Fitting a nanobody to a helix and a strand edge on an Mrr domain

The site poses a problem of mixed chemistry. A helix offers small nonpolar patches among long, positively charged side chains, and a nearby strand offers backbone groups for hydrogen bonding. A binder must cover the patches while accommodating the charges. The target is a type IV restriction endonuclease Mrr domain-containing protein from Clostridia, possibly one domain of it. All structures, and all verdicts on whether binding rises, falls or holds, come from computation rather than measurement.

Target sequence: MGEVTRILAALKTVRPSPTCEEYDLHHLVAQALEKAGIPFTHEAHLEKGARIDFLAGTIGIEVKKRAARATIMKQIGRYLDSASVSCLIVATRHGVDLPAKLHGKPVYTVCLSRNWGIAI

Starting nanobody: QVQLQESGGGLVQAGGSLRLSCAASGSTDSILLVGWYRQAPGKLRELVAAILIGGGKHYADSVKGRFTISRDNAKNTVYLQMNSLKAEDTAVYYCNAWTYVGGKENDYWGQGTQVTVSS

Predicted complex (target, then binder):
């Protein structure tokens, strides 16, 4: 799982401002992946009209500023049904507790607000 | 569990240099990123530099060209070489190790080392 490990480390370098909008988060994530030398497709199309924020090989990455757990669970379930996605990384502004597996595939979470240790 | 010990802080004149060390022990194989952060009085803590498990490096704009992060894998130690120090670099410097185990991220922090830059 070396590539997942590389992606997780790259996401840890993302530093969102307190007023950062979701579009700004996508930009920061793209920059972090590029700097780490990780090839990806932004807004990748999956089966049945689904679109995921980032796809690096078969590793999906979904970036959210804010969403309820139930909403996130429903959305990521759709991504994990795709044969193009072997696992999913969910990067959220404020953190969310998700199961470690869904639909038989690994799920990883990263809380972007924690990345820089900024006390606010 | 990861334990971090910073060293190398102190008092230095502007234009001078210091080298900070962060020695890691415990479950060091789980570390994906080591970062140096700093916090000045009345300011928010900020990332100064980071080194990723794959060797990639990241620097805050304020320190690019002056600070260099490096790693000695044999000693499980990450260094921050700080050159051309300015009064604005005065802060407590913290080492952070970030791990991802069992579907959970964890941050481990050292106790911090003071860097004071005088004119």
């Amino acid at each position: 799982m070396g590539e997942v490990t590389r992606i997780l480390a790259a996401l840890k370098t993302v530093r969102p401002s307190p007023t950062c909008e979701e579009y700004d988060l996508h930009h920061l994530v793209a920059q972090a992946l590029e700097k780490a030398g990780i090839p990806f497709t932004h807004e990748a199309h999956l089966e049945k009209g689904a679109r995921i924020d980032f796809l690096a090989g078969t590793i999906g990455i979904e970036v959210k500023k804010r969403a309820a757990r139930a909403t996130i669970m429903k959305q990521i379930g759709r991504y994990l049904d795709s044969a193009s996605v072997s696992c999913l990384i969910v990067a959220t502004r404020h953190g969310v507790d998700l199961p470690a597996k869904l639909h038989g595939k690994p799920v990883y979470t990263v809380c972007l607000s924690r990345n820089w240790g900024i006390a606010i | 569990q990861v334990q971090l010990q910073e060293s190398g802080g102190g008092l230095v004149q502007a234009g001078g240099s210091l080298r900070l060390s962060c020695a890691a022990s415990g479950s060091t194989d789980s570390i994906l990123l080591v970062g140096w952060y700093r916090q000045a009085p009345g300011k928010l803590r900020e990332l100064v530099a980071a080194i990723l498990i794959g060797g990639g490096k990241h620097y805050a704009d304020s320190v690019k060209g002056r600070f260099t992060i490096s790693r000695d894998n044999a000693k499980n130690t990450v260094y921050l070489q700080m050159n051309s120090l300015k009064a604005e670099d005065t802060a407590v410097y913290y080492c952070n190790a970030w791990t991802y185990v069992g579907g959970k991220e964890n941050d481990y922090w050292g106790q911090g080392t003071q860097v004071t830059v005088s004119s």

Numbering runs sequentially along each chain and follows no antibody scheme. Every swap is made in the binder, and each variant is built from and compared with the reference, the best design so far. At the outset, the binder's CDR1 loop touches the helix, CDR2 reaches the target's Ala9 and Trp116, and CDR3 spans helix and strand.

As a result of p.Leu32Gln in CDR1 with p.Trp98Met and p.Glu105Trp in CDR3, predicted affinity falls. In the reference, Leu32 rests on the target's Thr5, Trp98 covers its Leu8, Ala9 and Lys12, and Glu105 pairs with its Arg114, touches Val110 and hydrogen-bonds to the Cys111 backbone. The variant has no reliable pose. Losing an aromatic surface or a charge could each be costly, but the swaps cannot be separated.

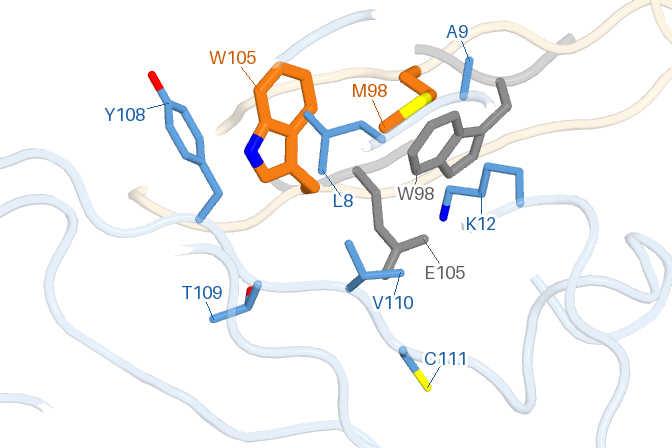
Swaps p.Glu105Trp and p.Trp98Met near the target's Leu8, Lys12 and Cys111, with old side chains gray, new ones orange and target residues blue. Dashes in these pictures mark polar contacts in a single prediction; only those that persist from model to model count as bonds in the text.

The modelled interface for p.Leu33Ile, in CDR1, is likely better than that of the reference. Leucine touches only the target's Lys12, whereas isoleucine also reaches Ala9. Branching closer to the backbone seems to place nonpolar surface against the small alanine at no cost to the lysine contact. Ile33 is carried forward.

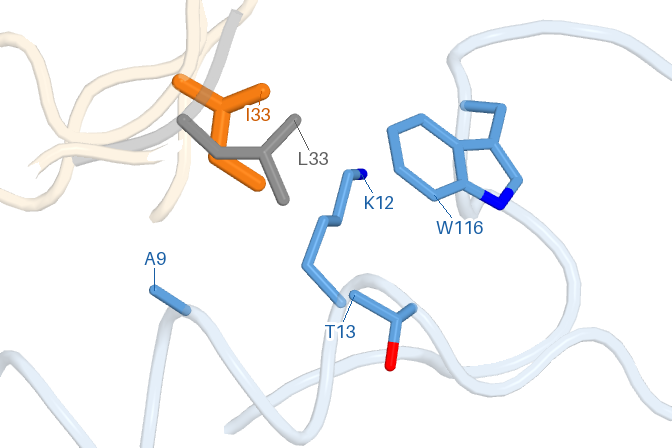
Swap p.Leu33Ile beside the target's Ala9, Lys12 and Thr13.

Following p.Glu105Asp, the complex is predicted to be less stable. In the current reference, Glu105 forms its salt bridge with the target's Lys12 and still bonds to the Cys111 backbone. With aspartate, no dependable pose emerges. The charge is unchanged, so the likely problem is reach: a chain one methylene shorter may not serve both partners.

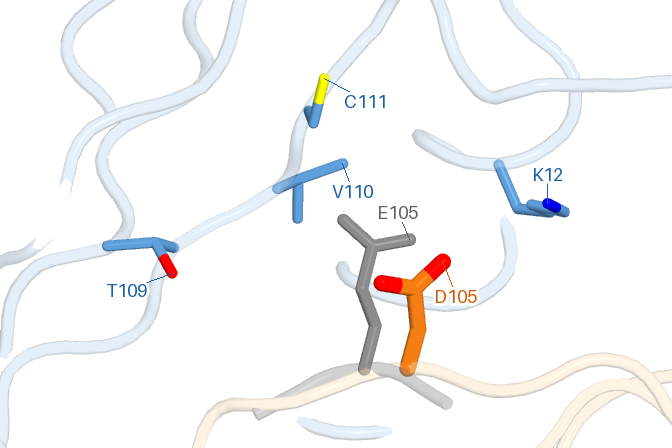
Swap p.Glu105Asp with the target's Lys12 and Cys111.

With p.Lys57Thr and p.His58Asn together in CDR2, predicted affinity rises. Lys57 has no lasting contact, and His58 lies against the target's Trp116. Their replacements only graze the target, Thr57 at Lys35 and Asn58 at Thr13 and Lys35. Removing a positive charge near a target lysine may help, although neither swap can be credited alone. Both enter the reference.

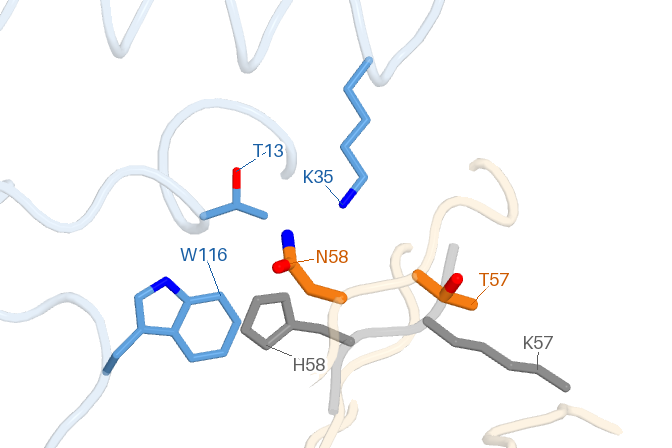
Swaps p.His58Asn and p.Lys57Thr near the target's Thr13, Lys35 and Trp116.

For p.Asn58Phe, the modelled interface is likely worse than that of the reference. Asparagine's light contacts with the target's Thr13 and Lys35 give way to equally light ones with Arg15 and Lys35. The binder's Leu47 and Ala50 leave the target's Trp116, and Leu47 meets Arg15 instead. The ring apparently finds little to bury itself against in these polar surroundings.

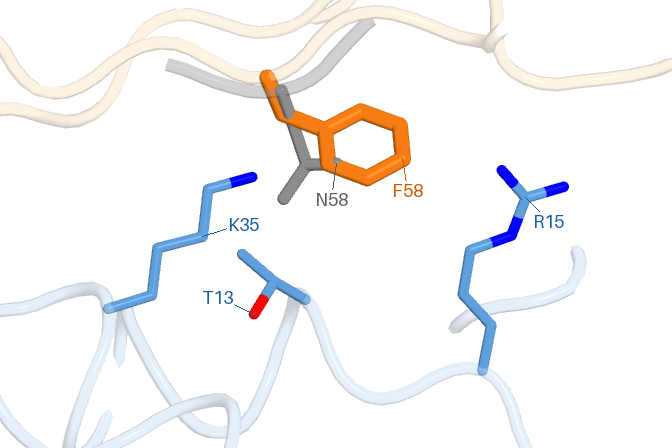
Swap p.Asn58Phe among the target's Thr13, Arg15 and Lys35.

Following p.Leu32His, the computed complex is far less stable. Leucine sits against the target's Thr5, while the histidine variant cannot be placed with confidence. A flat, polar ring is plausibly a poor substitute for an aliphatic contact with threonine, a reading that also fits the glutamine tried earlier.

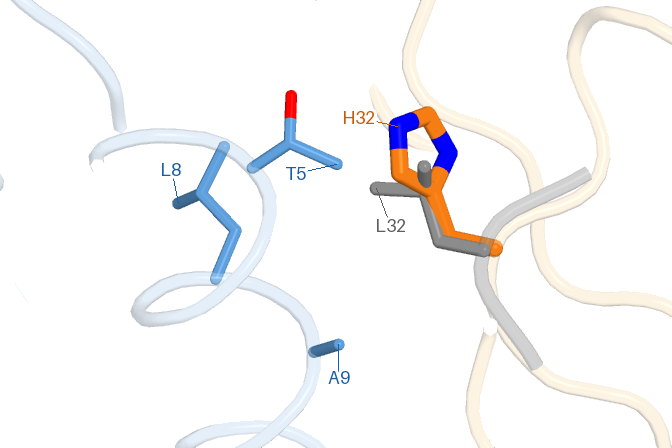
Swap p.Leu32His beside the target's Thr5, Leu8 and Ala9.

As a result of p.Gly56Val in CDR2, affinity is predicted to increase. Glycine has no side chain and makes no consistent contact. Valine settles against the target's helical Lys35 and Ala36, where the lysine's hydrocarbon stem and the alanine's methyl can form a small nonpolar patch. Covering it probably accounts for the gain, and Val56 is kept.

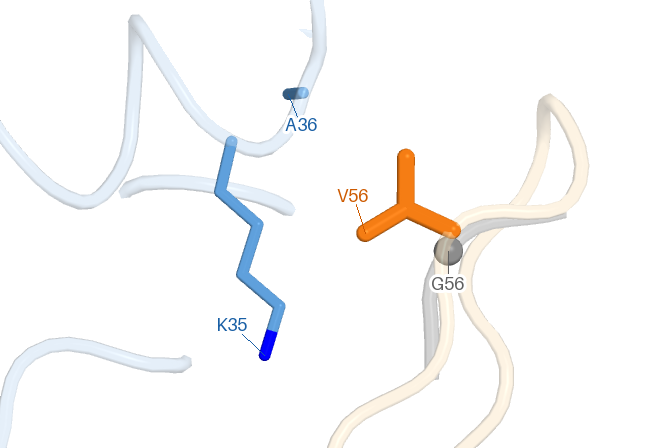
Swap p.Gly56Val with the target's Lys35 and Ala36.

The modelled interface for p.Leu52Ile with p.Ile53Val, both in CDR2, is likely much worse than that of the reference. Leu52 spans the target's Ala9 and Thr13, one helical turn apart, but Ile52 keeps only Ala9. Position 53 exchanges faint contacts with Thr5, Arg6 and Ala9 for one with Met1, and the binder's Val56 loses the target's Ala36. The loop seems less well seated, though this pair does not show which swap is responsible.

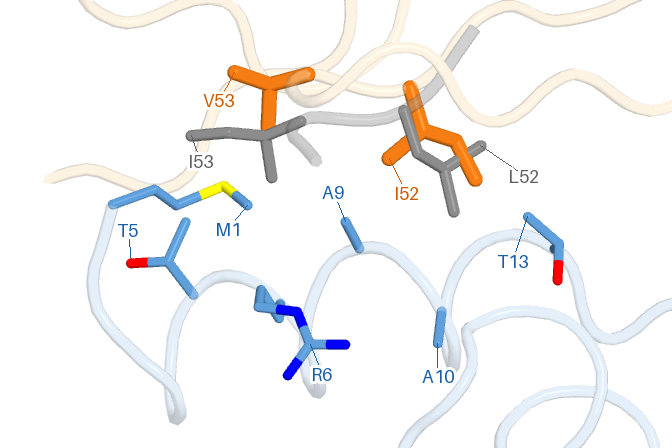
Swaps p.Leu52Ile and p.Ile53Val along the target's Met1, Thr5, Ala9 and Thr13.

Following p.Val56Trp, the predicted stability of the complex drops sharply. Tryptophan retains the target's Ala36 but loses Lys35, and the binder moves. Its Leu32 leaves Thr5, its Leu52 leaves Thr13, and the backbone of its Thr57 loses a hydrogen bond to Lys35. A salt bridge gained between the binder's Asp107 and the target's Lys12 does not compensate. The indole appears too large for the space valine occupies.

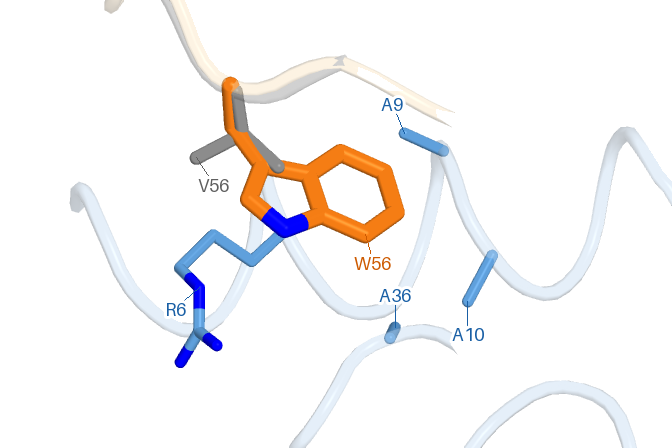
Swap p.Val56Trp near the target's Arg6, Ala10 and Ala36, with the old binder laid onto the new pose.

As a result of p.Tyr100Asp in CDR3, much predicted affinity is lost. Tyrosine lies against the target's Leu8, Tyr108 and Thr109 and hydrogen-bonds to the Thr109 backbone, joining helix to strand. The aspartate variant has no trustworthy pose. A short, charged group presumably cannot replace a ring on this largely nonpolar surface.

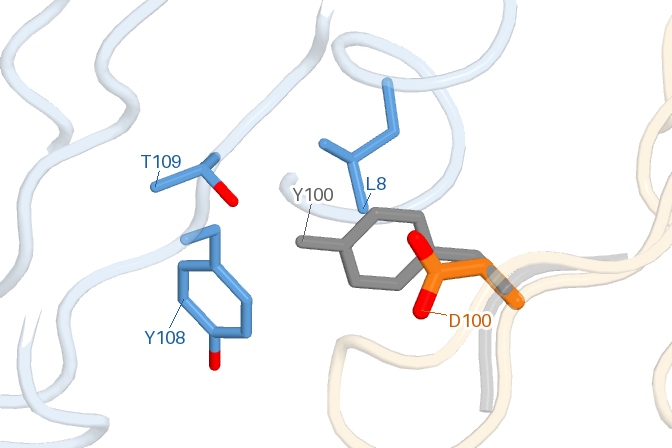
Swap p.Tyr100Asp with the target's Leu8, Tyr108 and Thr109, the variant laid onto the earlier design's pose.

For p.Ile53Arg, p.Val56Pro and p.Tyr100His combined, the modelled interface is likely far poorer than that of the reference. Neither Arg53 nor Pro56 keeps its predecessor's contacts. His100 preserves Leu8, Tyr108 and the backbone bond but no longer rests against Thr109. In a shifted pose, the binder's Gly103 bonds to the target's Thr109 and its Lys104 pairs with the target's Asp97, while the links from Leu52 to Thr13, Thr57 to Lys35 and Glu105 to Lys12 disappear. New polar contacts seem not to repay the loosening of CDR2.

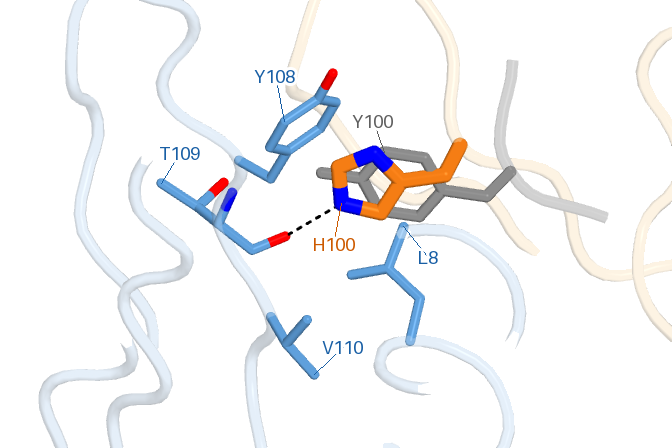
Swap p.Tyr100His beside the target's Leu8, Tyr108 and Thr109.

Following p.Val34Thr in CDR1, the complex is predicted to be about as stable as before. Neither residue makes lasting contact with the target, and their similar shapes probably leave the loop undisturbed. The reference keeps valine.

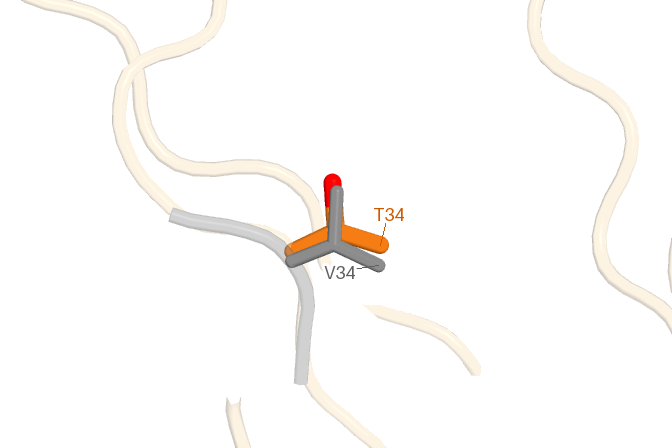
Swap p.Val34Thr, with no target residue close enough to be drawn.

With p.Ile33Asp and p.Asn58Thr, predicted affinity falls steeply. The reference has Ile33 against the target's Ala9 and Lys12, and Asn58 brushing Thr13 and Lys35; the variant yields no credible pose. An acid near lysine may look attractive, but it sacrifices the nonpolar contact with alanine. That is a plausible cause, although a contribution from Thr58 cannot be excluded.

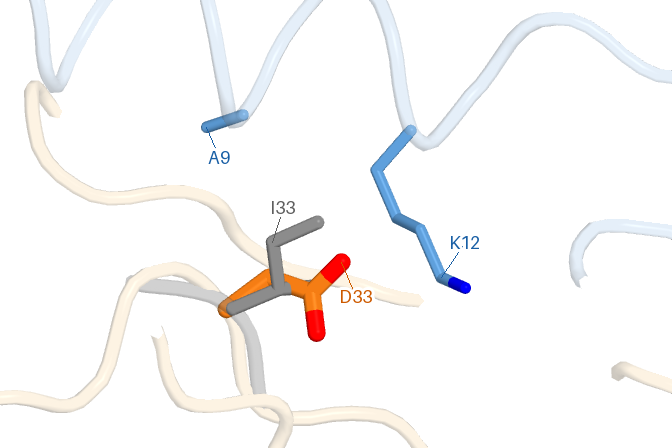
Swap p.Ile33Asp near the target's Ala9 and Lys12, the variant laid onto the earlier design's pose.

The modelled interface for p.Val34Thr, p.Asn58Gln and p.Val101Ala is likely about equal to that of the reference. Position 34 and position 101, in CDR3, stay clear of the target. Gln58 makes firmer contact with the target's Thr13 than asparagine does, but the binder's Thr57 loses its backbone bond to Lys35. Gain and loss may cancel, and none of these swaps is retained.

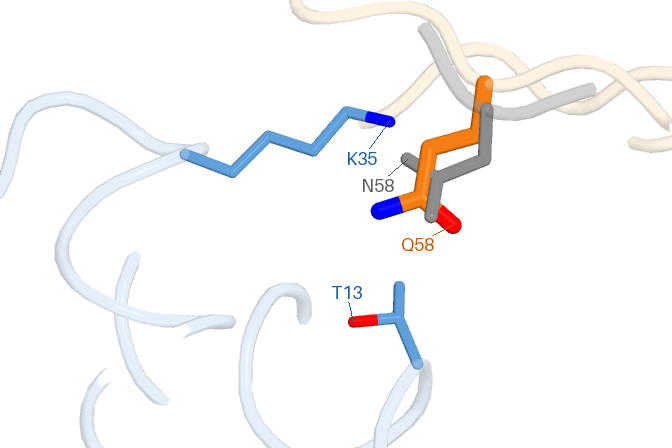
Swap p.Asn58Gln with the target's Thr13 and Lys35.

Following p.Leu32Ile, p.Thr57Asn and p.Tyr100Trp, the computed complex is much less stable. Ile32 still touches the target's Thr5, but Asn57 lacks the bond to Lys35. Trp100 keeps Leu8, Tyr108 and the backbone bond while trading its packing against Thr109 for Lys12. The binder shifts: its Trp98 gains Arg114, its Leu52 gains Thr5 and Arg6 but loses Thr13, and its Val56 leaves both Lys35 and Ala36. Displacement of CDR2 is a likely cost, though no single swap can be blamed.

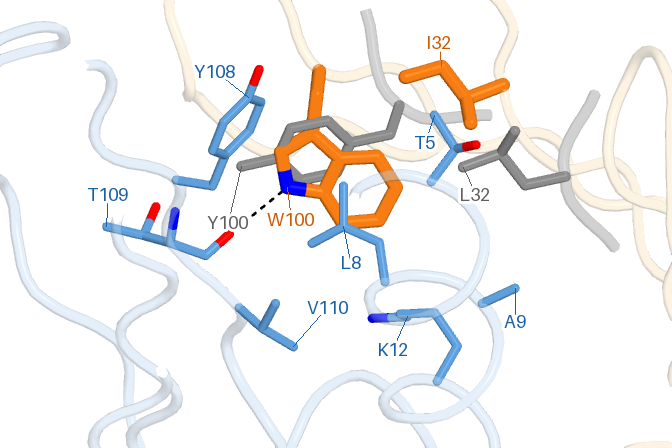
Swaps p.Tyr100Trp and p.Leu32Ile near the target's Thr5, Leu8, Lys12 and Tyr108.

As a result of p.Leu52Ile alone, predicted affinity is greatly reduced. Isoleucine this time keeps the target's Thr13 and loses Ala9. In both variants that carry it, it touches only one of the two residues leucine spans, which suggests that leucine's more distant branch point suits this gap. The same exchange helps at position 33, so the choice of isomer depends on local shape.

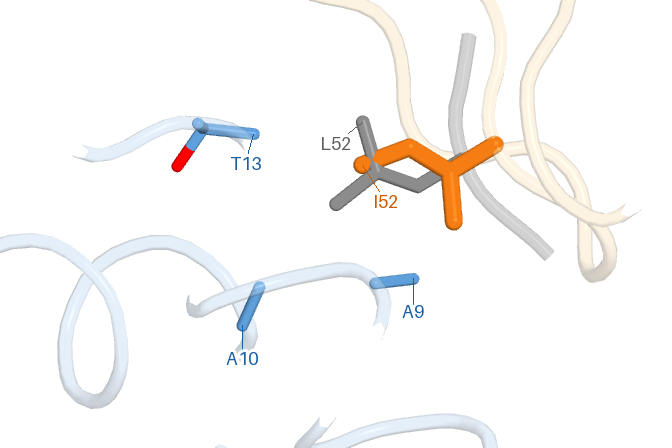
Swap p.Leu52Ile beside the target's Ala9, Ala10 and Thr13.

For p.Ala50Asp and p.Ile53Val in CDR2 with p.Val101Arg in CDR3, the modelled interface is likely better than that of the reference. Asp50 grazes the target's Thr13, where alanine has no regular contact. Val53 keeps isoleucine's light touch on Thr5, Arg6 and Ala9, and Arg101, like valine, stays out of contact. The binder's Asn58 gains a hydrogen bond to the target's Lys35. That bond, or an added acid near a basic surface, may help, but no swap is isolated. All three are carried forward.

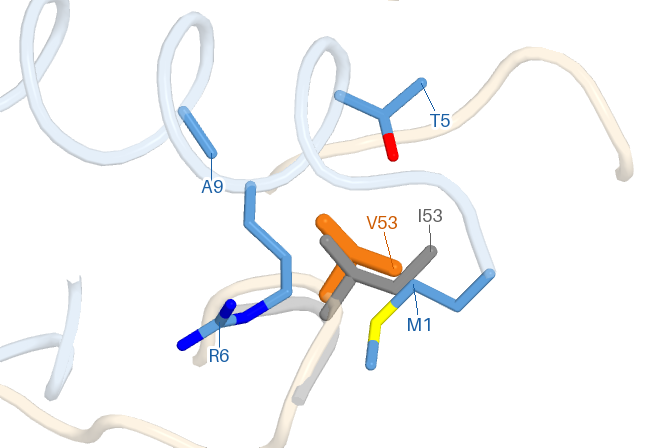
Swap p.Ile53Val near the target's Thr5, Arg6 and Ala9.

Following p.Val56Glu, the complex is predicted to lose stability. Glutamate keeps the target's Ala36 and forms a salt bridge with Arg6, but gives up valine's contact with Lys35. An exposed ion pair, which competes with water, is apparently worth less here than a snug nonpolar fit. Valine stays.

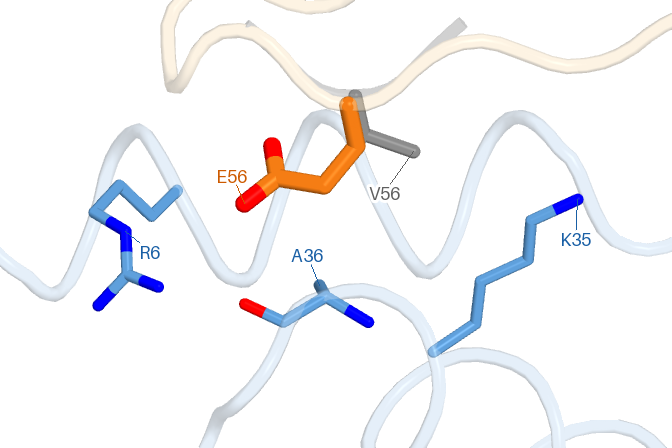
Swap p.Val56Glu among the target's Arg6, Lys35 and Ala36.

The best design overall carries p.Leu33Ile, p.Ala50Asp, p.Ile53Val, p.Gly56Val, p.Lys57Thr, p.His58Asn and p.Val101Arg. It is predicted to bind far better than the starting nanobody, and its interface is modelled with confidence.

Final sequence: QVQLQESGGGLVQAGGSLRLSCAASGSTDSILIVGWYRQAPGKLRELVADILVGGVTNYADSVKGRFTISRDNAKNTVYLQMNSLKAEDTAVYYCNAWTYRGGKENDYWGQGTQVTVSS

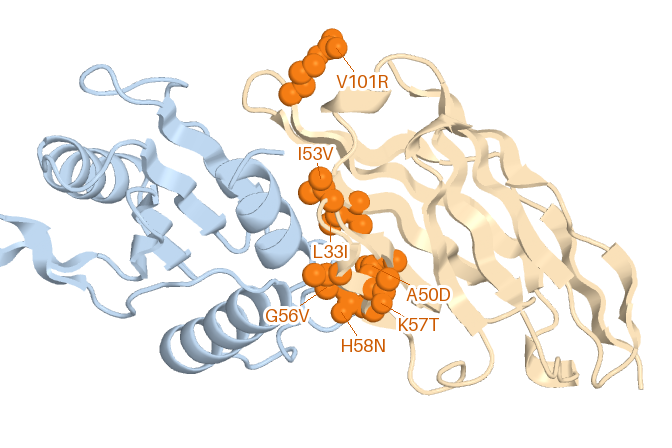
The whole final complex, with the target pale blue, the binder pale orange and side chains that differ from the start as orange spheres.

Along the target's helix, the predictions favor aliphatic binder side chains of particular shape: Leu32 on Thr5, Ile33 on Ala9 and Lys12, and Leu52 across Ala9 and Thr13. Beside them, a compact Val56 covers Lys35 and Ala36, while the Thr57 backbone and the small, polar Asn58 hydrogen-bond to Lys35. The framework's Leu47 rests on the target's Arg15.

In CDR3 they favor Trp98 over the target's Leu8 and Lys12, although it is never varied alone, and Tyr100 between Leu8 and the strand at Tyr108 and Thr109. Binder position 105 calls for an acid long enough to reach both Lys12 and the Cys111 backbone, and Asp107 supplies a partner for Arg114. Positions 34 and 101 lie outside the contact surface and appear tolerant.

The predictions disfavor polar or charged replacements at the binder's nonpolar contacts, large rings at 56 and 58, isoleucine at 52 and a shortened acid at 105. Despite the target's many positive charges, they favor keeping the close fit along its helices over trading that fit for another salt bridge.